The target is a DUF305 domain-containing protein from Kribbella, and the sequence used here may represent just one domain of it. The site is a helical surface where small and aliphatic side chains lie among acidic residues and glutamines.

Target sequence: MAVGVLAAVLLAGCGDPDQKLRDNAAQTARTAASDVNTTRLVVEQLQAHRLWIQPARRMVDDAEKSLGTTADSFSTQQPSTEQSARLYEQVNSTLDDAVAAVTAVRIALGNSDLAAAERQLAALQLSGEDLDQVGELAK

The binder is a 116-residue nanobody that starts as: QVQLQESGGGLVQPGGSLRLSCAASGDISRFNTMGWYRQSPGKQRELVATIRSTGSTIHVYSVKGRFTISRENAKNAWYLQMNSLKPEDTGVYYCHAKDFLFYDSWGQGTQVTVSS

Backbone model:
């Protein structure tokens, strides 16, 4: 009885040669989603007049730096199968979207252009949701 | 690979309407996200609207209330109804889709010009 269950578990673990890449992808997606969501919340708090521009700039600068470091770190992964190559591309494509939106907010706040930052709210929402989904694919 | 083709662009006066269509060469039930982006002169391509496979939609603030994204699975197409058009809506509009494996497909773009 237990032998069949243990064999299935072992085969699943042994049959995934890219488990390290999958673990890294899931962690990358979680960290990037946090950075994207922080950026979205900063813009929302600015809209609501509950945050000042100077702390907002610092928080977005920090989120962009964290996101860039996270994206750079993941880019060094080397997939070994067609399935892991697809996941690698999925994560990088989603990170590119996130970086573009967060950078656009950083630039907008540097110019004191709240309207430009607000135009990124939809892209931030979309990329955050995509990062959540790609993180689930990686598990 | 699914191919996307835009139609419905053109020249229209301010306050006018246009309906953009994106026809897909395959079954759009494979897509997680279907959307429209635009690129105005001198600017980066920006999101306009998306619709998820669930029917959930996102519109950017500048078009909310004026533009509506919709889809027709039976016709393998999605649409952007653009009402109350303004000169700042001028640009090249691209349809976009992302499948459940997060592969992107892009159309070639259709010009929308809002001018007297």
């Amino acid at each position: 009885m237990a032998v069949g269950v243990l064999a299935a578990v072992l085969l699943a673990g042994c049959g995934d040669p890219d488990q390290k890449l999958r673990d890294n992808a899931a962690q990358t997606a979680r960290t990037a989603a946090s950075d994207v969501n922080t950026t979205r919340l900063v813009v929302e708090q600015l809209q609501a007049h509950r945050l000042w521009i100077q702390p907002a700039r610092r928080m977005v600068d920090d989120a962009e730096k964290s996101l860039g470091t996270t994206a750079d770190s993941f880019s060094t992964q080397q997939p070994s199968t067609e399935q892991s190559a697809r996941l690698y591309e999925q994560v990088n494509s989603t990170l590119d979207d996130a970086v573009a939106a967060v950078t656009a907010v950083r630039i907008a706040l540097g110019n004191s252009d709240l309207a430009a930052a607000e135009r990124q709210l939809a892209a931030l929402q979309l990329s955050g949701e995509d990062l959540d989904q790609v993180g689930e694919l990686a598990k | 690979q699914v191919q996307l083709q835009e139609s419905g662009g053109g020249l229209v006066q301010p306050g006018g309407s246009l309906r953009l269509s994106c026809a897909a060469s395959g079954d759009i039930s494979r897509f997680n996200t279907m959307g429209w982006y635009r690129q105005s002169p001198g600017k980066q391509r920006e999101l306009v609207a998306t619709i998820r496979s669930t029917g959930s939609t996102i519109h950017v603030y500048s078009v909310k209330g004026r533009f509506t994204i919709s889809r027709e699975n039976a016709k393998n197409a999605w649409y952007l109804q653009m009402n109350s058009l303004k000169p700042e809506d001028t640009g090249v509009y691209y349809c976009h889709a992302k499948d459940f494996l997060f592969y992107d497909s892009w159309g070639q773009g259709t010009q929308v010009t809002v001018s007297s």

None of these binders was made or tested, so all structures and binding outcomes are computed predictions. Residues are numbered sequentially along each chain, without an antibody numbering scheme. Every substitution is on the binder, and each variant is compared with its parent, the best design so far.

At the start, the binder's framework residues L47 and V60, with I58 in CDR2, cover the target around A122. Binder R52 forms salt bridges with target E129 and D130, and N32 in CDR1 hydrogen-bonds to target Q133. In CDR3, the backbone of L101 hydrogen-bonds to target Q90, while F102 rests against target Q90, D130, Q133 and L137.

The first variant combines K98Y and D99I in CDR3. K98 forms a salt bridge with target D97, and D99 has no lasting contact. Predicted affinity for the target improves after the pair, and this variant becomes the parent. Y98 lies against target D130 and hydrogen-bonds to it, while I99 just grazes target Q90. The binder shifts, bringing its L47 and T50 onto target L126 and its F100 onto target D130, and giving up the N32 hydrogen bond. The added packing may outweigh the lost polar contacts, but neither substitution can be credited separately.

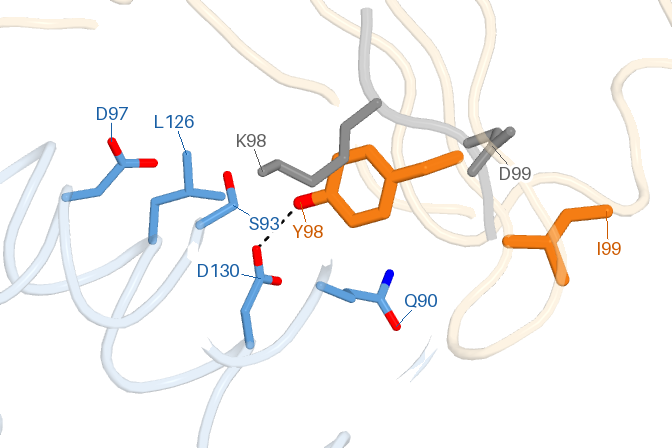
K98Y and D99I near target Q90, D97, L126 and D130, with old side chains in gray, new ones in orange and target residues in blue. Only one of the repeated predictions is pictured each time, with dashes for its possible hydrogen bonds; a bond that most other predictions lack is treated as absent in the text.

I58S changes a CDR2 isoleucine that sits against target A122, Q125 and L126. Honestly, the I58S mutant looks like a long step backward in predicted binding. The model no longer places the binder with confidence. Serine is short and polar, so it probably cannot cover this largely nonpolar patch.

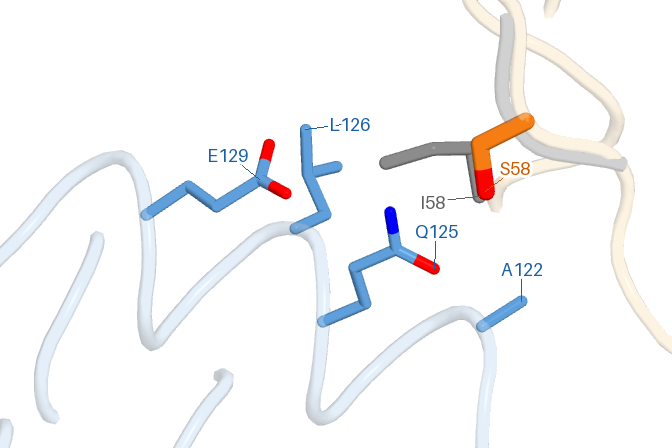
I58S beside target A122, Q125, L126 and E129.

Next come T50N and F100Y together. T50 in CDR2 touches target L126, and F100 in CDR3 lies across target D130, Q133, V134 and L137. For this variant, binding is predicted to deteriorate sharply. The binder shifts, leaving N50 only brushing L126 and Y100 without a stable contact. Asparagine may be too polar a neighbor for leucine, but this pair alone cannot tell us which substitution is responsible.

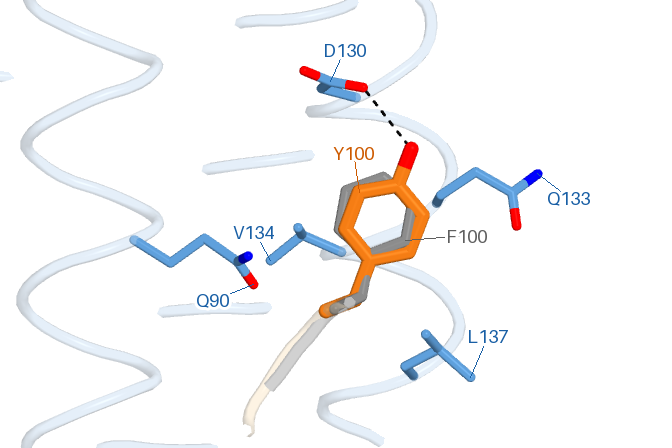
F100Y among target Q90, D130, Q133, V134 and L137.

T50F with F100I alters the same two residues, the threonine on target L126 and the phenylalanine on the patch from D130 to L137. With both in place, binding drops steeply, per the model. No reliable binding arrangement emerges. A ring could crowd position 50, isoleucine could lack the broad face needed at 100, or both.

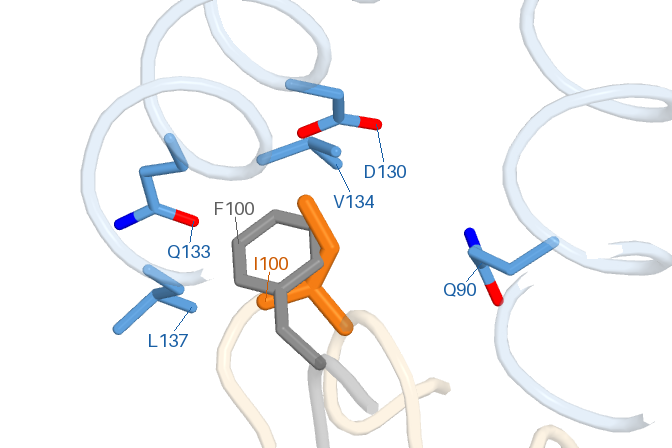
F100I with target Q90, D130, Q133, V134 and L137.

F100Y alone adds a hydroxyl to the ring that covers target D130, Q133, V134 and L137. This substitution puts predicted binding above the parent's, and it is carried forward. Y100 keeps all that packing and adds a hydrogen bond to D130, the likely source of the gain, since a phenol is a good donor to a carboxylate. The earlier loss with T50N and F100Y therefore points to T50N, alone or in combination. A helpful substitution can hide inside a losing pair.

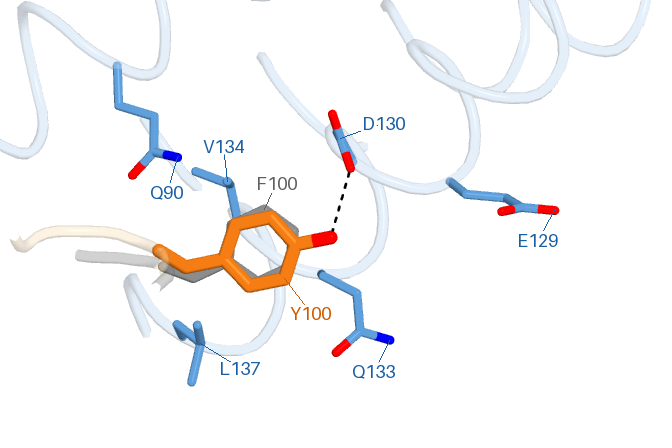
F100Y next to target Q90, E129, D130, Q133, V134 and L137.

Y100A cuts that tyrosine, with its packing and its hydrogen bond to target D130, back to a methyl group. Computed affinity after Y100A is greatly reduced. A100 makes no persistent contact, and the binder adopts a different pose. The ring seems to help fix where the whole nanobody sits.

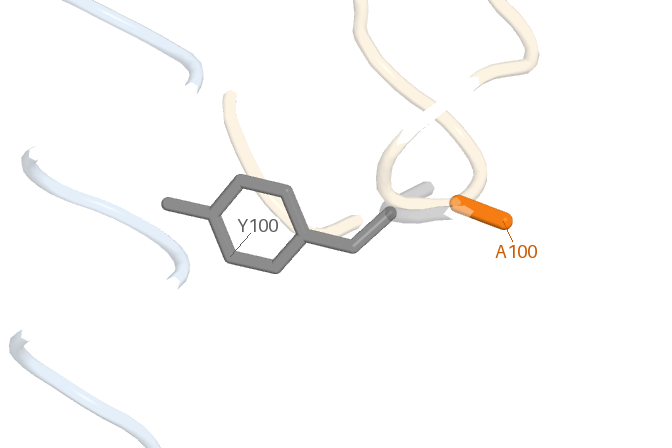
Close-up of Y100A on the binder.

I99T replaces a CDR3 isoleucine that only grazes target Q90. In the prediction, this mutant looks like a major setback. The binder's placement becomes uncertain, which so faint a contact does not explain. Threonine keeps the beta branch but is smaller and more polar, so perhaps isoleucine's nonpolar bulk supports the shape of the loop.

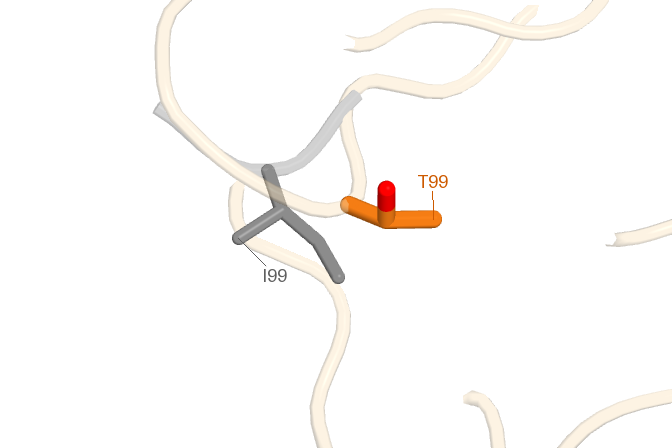
Close-up of I99T on the binder.

L101D changes a CDR3 leucine that nestles against target L87, Q90 and L137 while its backbone hydrogen-bonds to Q90. For the L101D variant, binding is expected to deteriorate badly. The model finds no convincing pose. Aspartate offers the same backbone groups, so the likely trouble is a charged side chain between two target leucines, where it would shed water with little in return.

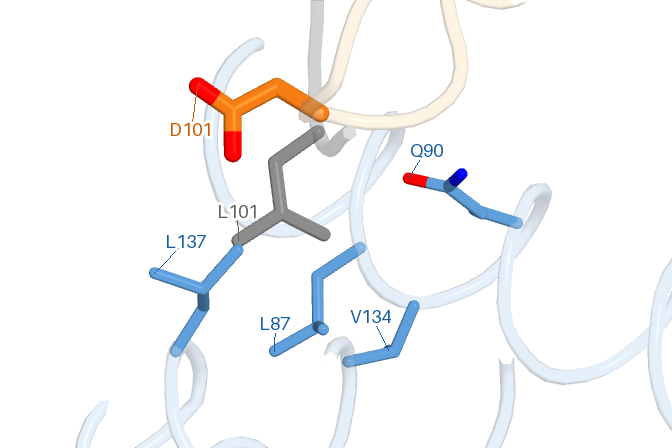
L101D facing target L87, Q90, V134 and L137.

Another variant pairs R52H with L101D. R52 in CDR2 forms salt bridges with target E129 and D130, and L101 contacts target L87, Q90 and L137. With this pair, modelled binding falls a long way. Again there is no dependable pose. Histidine is shorter than arginine and mostly uncharged at neutral pH, so it would probably weaken the salt bridges. However, L101D is already damaging alone, and the cost of R52H remains unknown.

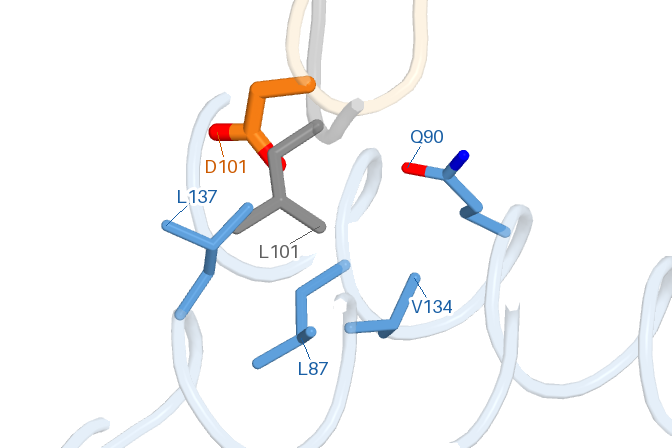
The L101D substitution amid target L87, Q90, V134 and L137.

Y103N replaces a CDR3 tyrosine that has no regular contact with the target. This change leaves predicted binding far below the parent's. N103 makes no lasting contact either, but the binder shifts and its L101 loses touch with target L137. The tyrosine may brace the loop, a reminder that a residue can matter without facing the target.

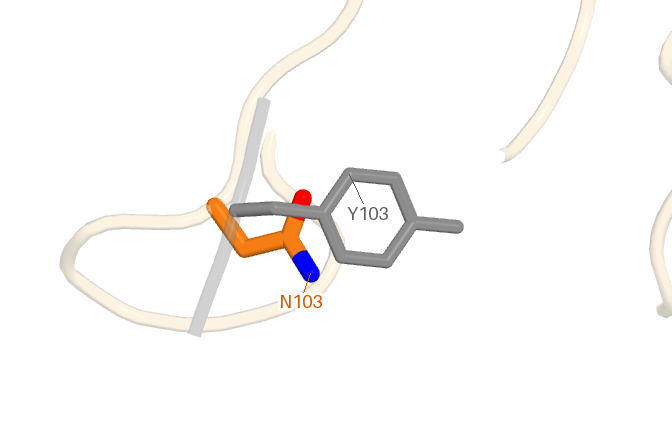
Close-up of Y103N on the binder.

I58V removes one carbon from the isoleucine on target A122, Q125 and L126. The predicted direction for binding is steeply downward. V58 still reaches A122 and Q125 but loses L126, and a new contact between binder Y61 and target R119 does not compensate. Together with I58S, this suggests that the position needs reach as well as nonpolar character.

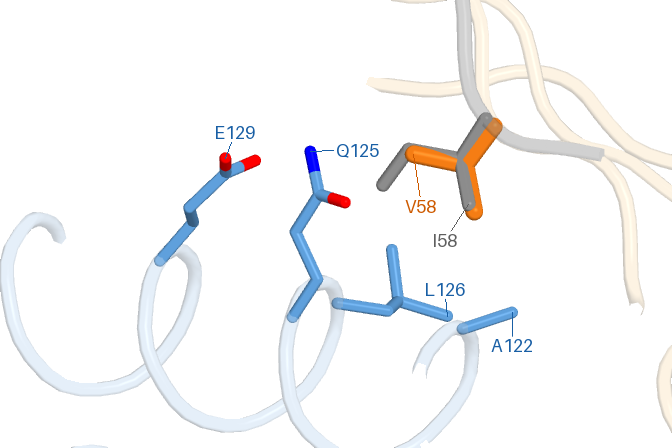
I58V beside target A122, Q125, L126 and E129.

T33V swaps a hydroxyl for a methyl on a CDR1 residue that lightly touches target D130. Predicted affinity after T33V is improved, and the variant becomes the parent. V33 brushes both L126 and D130 on the target. These contacts are too light to give a firm explanation, but a nonpolar residue of nearly the same shape may suit the edge of L126 better.

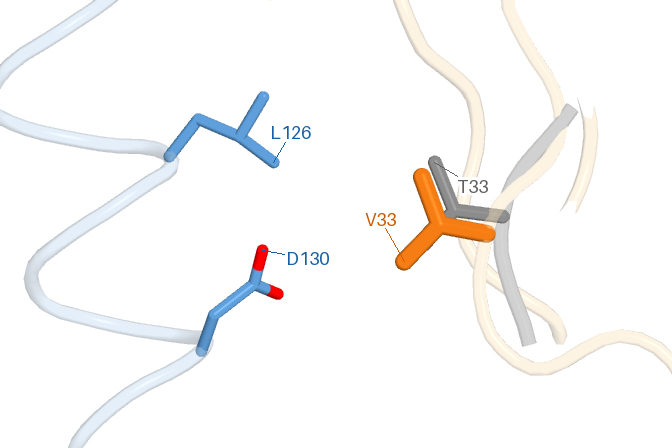
T33V near target L126 and D130.

I99S and F102Y arrive together in CDR3. In the parent, I99 skims target Q90, and F102 now rests against target R86. Honestly, this mutant looks like a large step backward in the model. It yields no trustworthy pose. Serine at 99 is a plausible culprit given the result with threonine, although the added hydroxyl at 102 could also contribute.

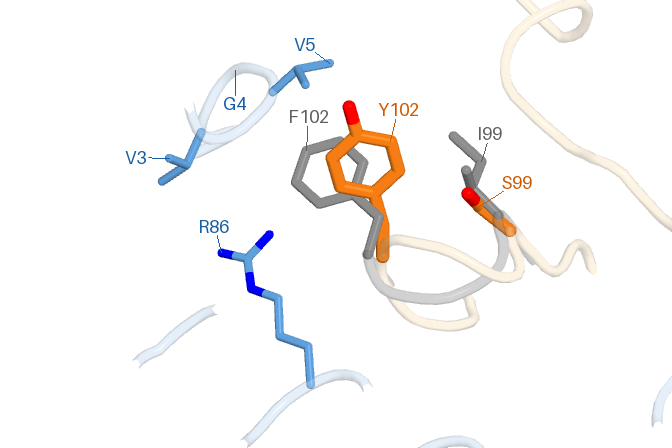
F102Y and I99S with target V3, G4, V5 and R86.

Y98N replaces the tyrosine that lies against target D130 and hydrogen-bonds to it. For the Y98N variant, computed binding deteriorates markedly. The binder cannot be positioned reliably. Asparagine can also donate a hydrogen bond, but it is probably too short to do so from the same place, and it has no ring to pack.

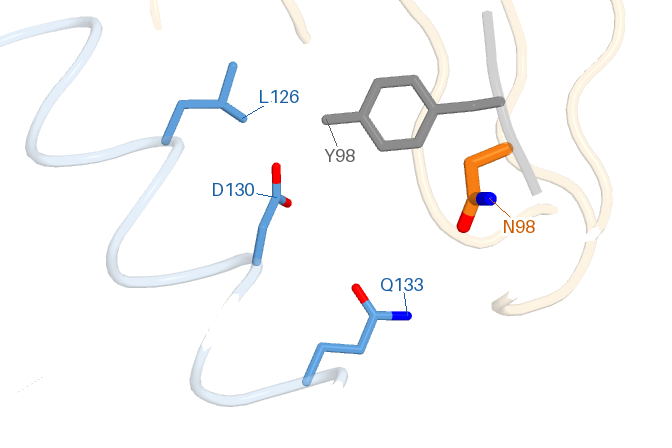
Y98N alongside target L126, D130 and Q133.

Y98V puts a small nonpolar residue in place of the same tyrosine on target D130. With Y98V on the binder, predicted binding is far down against the parent. The pose is again uncertain. Since neither a small polar nor a small nonpolar residue serves, the position probably relies on some combination of tyrosine's length, ring and hydroxyl.

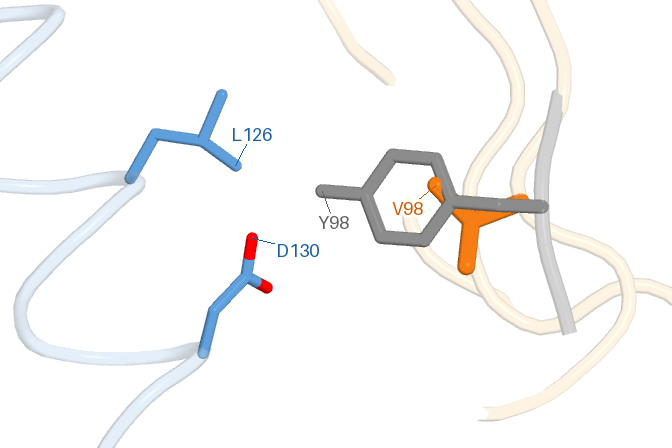
Y98V near target L126 and D130.

I58K with I99Y replaces two isoleucines, one covering target A122, Q125 and L126 and the other grazing target Q90. For this pair, the expected direction of binding is strongly downward. The model does not settle on a placement. Lysine would bring charge to a mostly nonpolar patch, and tyrosine might crowd CDR3, but their effects cannot be separated.

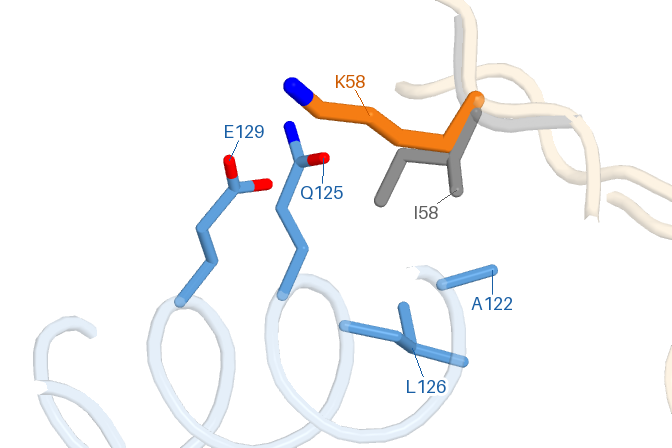
I58K beside target A122, Q125, L126 and E129.

T50W and Y100W introduce two tryptophans. T50 touches target L126, while Y100 hydrogen-bonds to target D130 and lies across D130, Q133, V134 and L137. Modelled affinity after these substitutions is much reduced. There is no clear pose to inspect. Either indole might be too bulky, and position 100 also loses its hydroxyl.

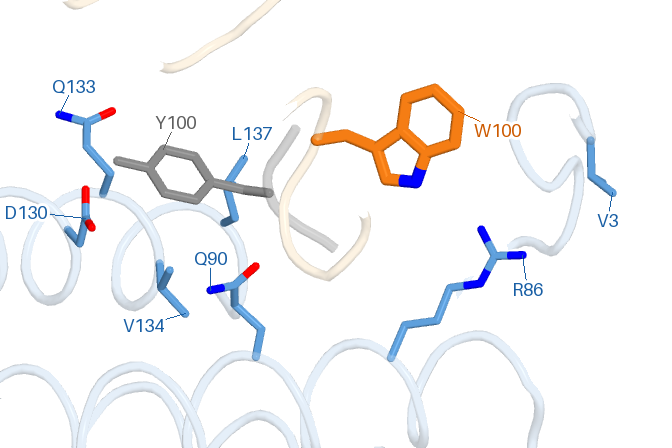
Y100W among target R86, Q90, D130, Q133, V134 and L137.

I58S with L101D changes both the isoleucine on target A122, Q125 and L126 and the leucine on target L87, Q90 and L137. The double mutant looks like a severe loss in predicted binding. It has no convincing pose, as with each substitution alone. Stripping nonpolar cover from two separate patches presumably leaves neither change able to offset the other.

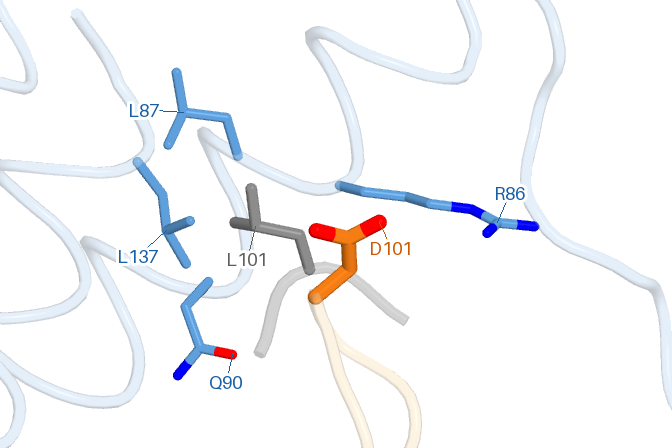
L101D facing target R86, L87, Q90 and L137.

The best design overall carries T33V, K98Y, D99I and F100Y. It is predicted to bind far better than the starting nanobody, and its interface is modelled with confidence.

Final sequence: QVQLQESGGGLVQPGGSLRLSCAASGDISRFNVMGWYRQSPGKQRELVATIRSTGSTIHVYSVKGRFTISRENAKNAWYLQMNSLKPEDTGVYYCHAYIYLFYDSWGQGTQVTVSS

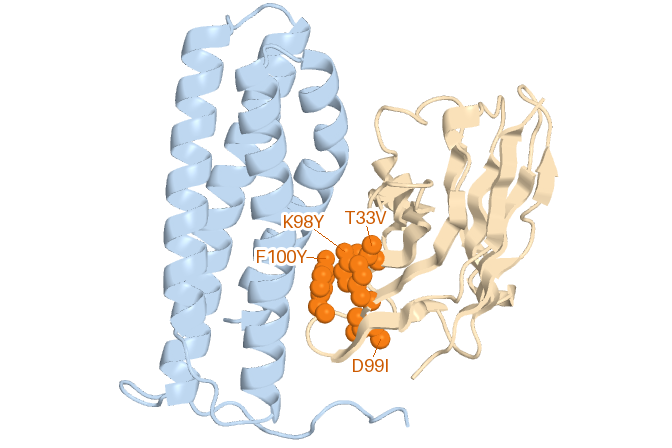
The whole final complex, with the target in pale blue, the binder in pale orange and the side chains that differ from the start as orange spheres.

The predictions favor a binder that surrounds target D130 with hydrogen-bond donors and covers the nonpolar surface on either side. At the center, binder R52 pairs with target E129 and D130, while tyrosines at 98 and 100 each offer D130 a ring and a hydroxyl. Y100 also extends over target Q133, V134 and L137.

On one side, target A122 and L126 are covered by binder L47, T50, I58 and V60, with Y61 against target E118. Here the predictions prefer the full length of isoleucine at 58 and valine over threonine at 33. On the other side, they favor leucine at 101 against target L87, Q90 and L137, with binder F102 resting on target R86. They also favor keeping binder I99 and Y103, which may support CDR3 despite little or no direct contact.

The changes to avoid, according to the model, are shortening binder position 58, removing the rings at 98, 100 or 103, putting a small polar residue at 99, and placing an acid at 101. Replacements for T50, R52 and F102, like isoleucine or tryptophan at 100, appear only in losing pairs, so keeping the existing residues is the cautious choice, although the individual effects are unresolved.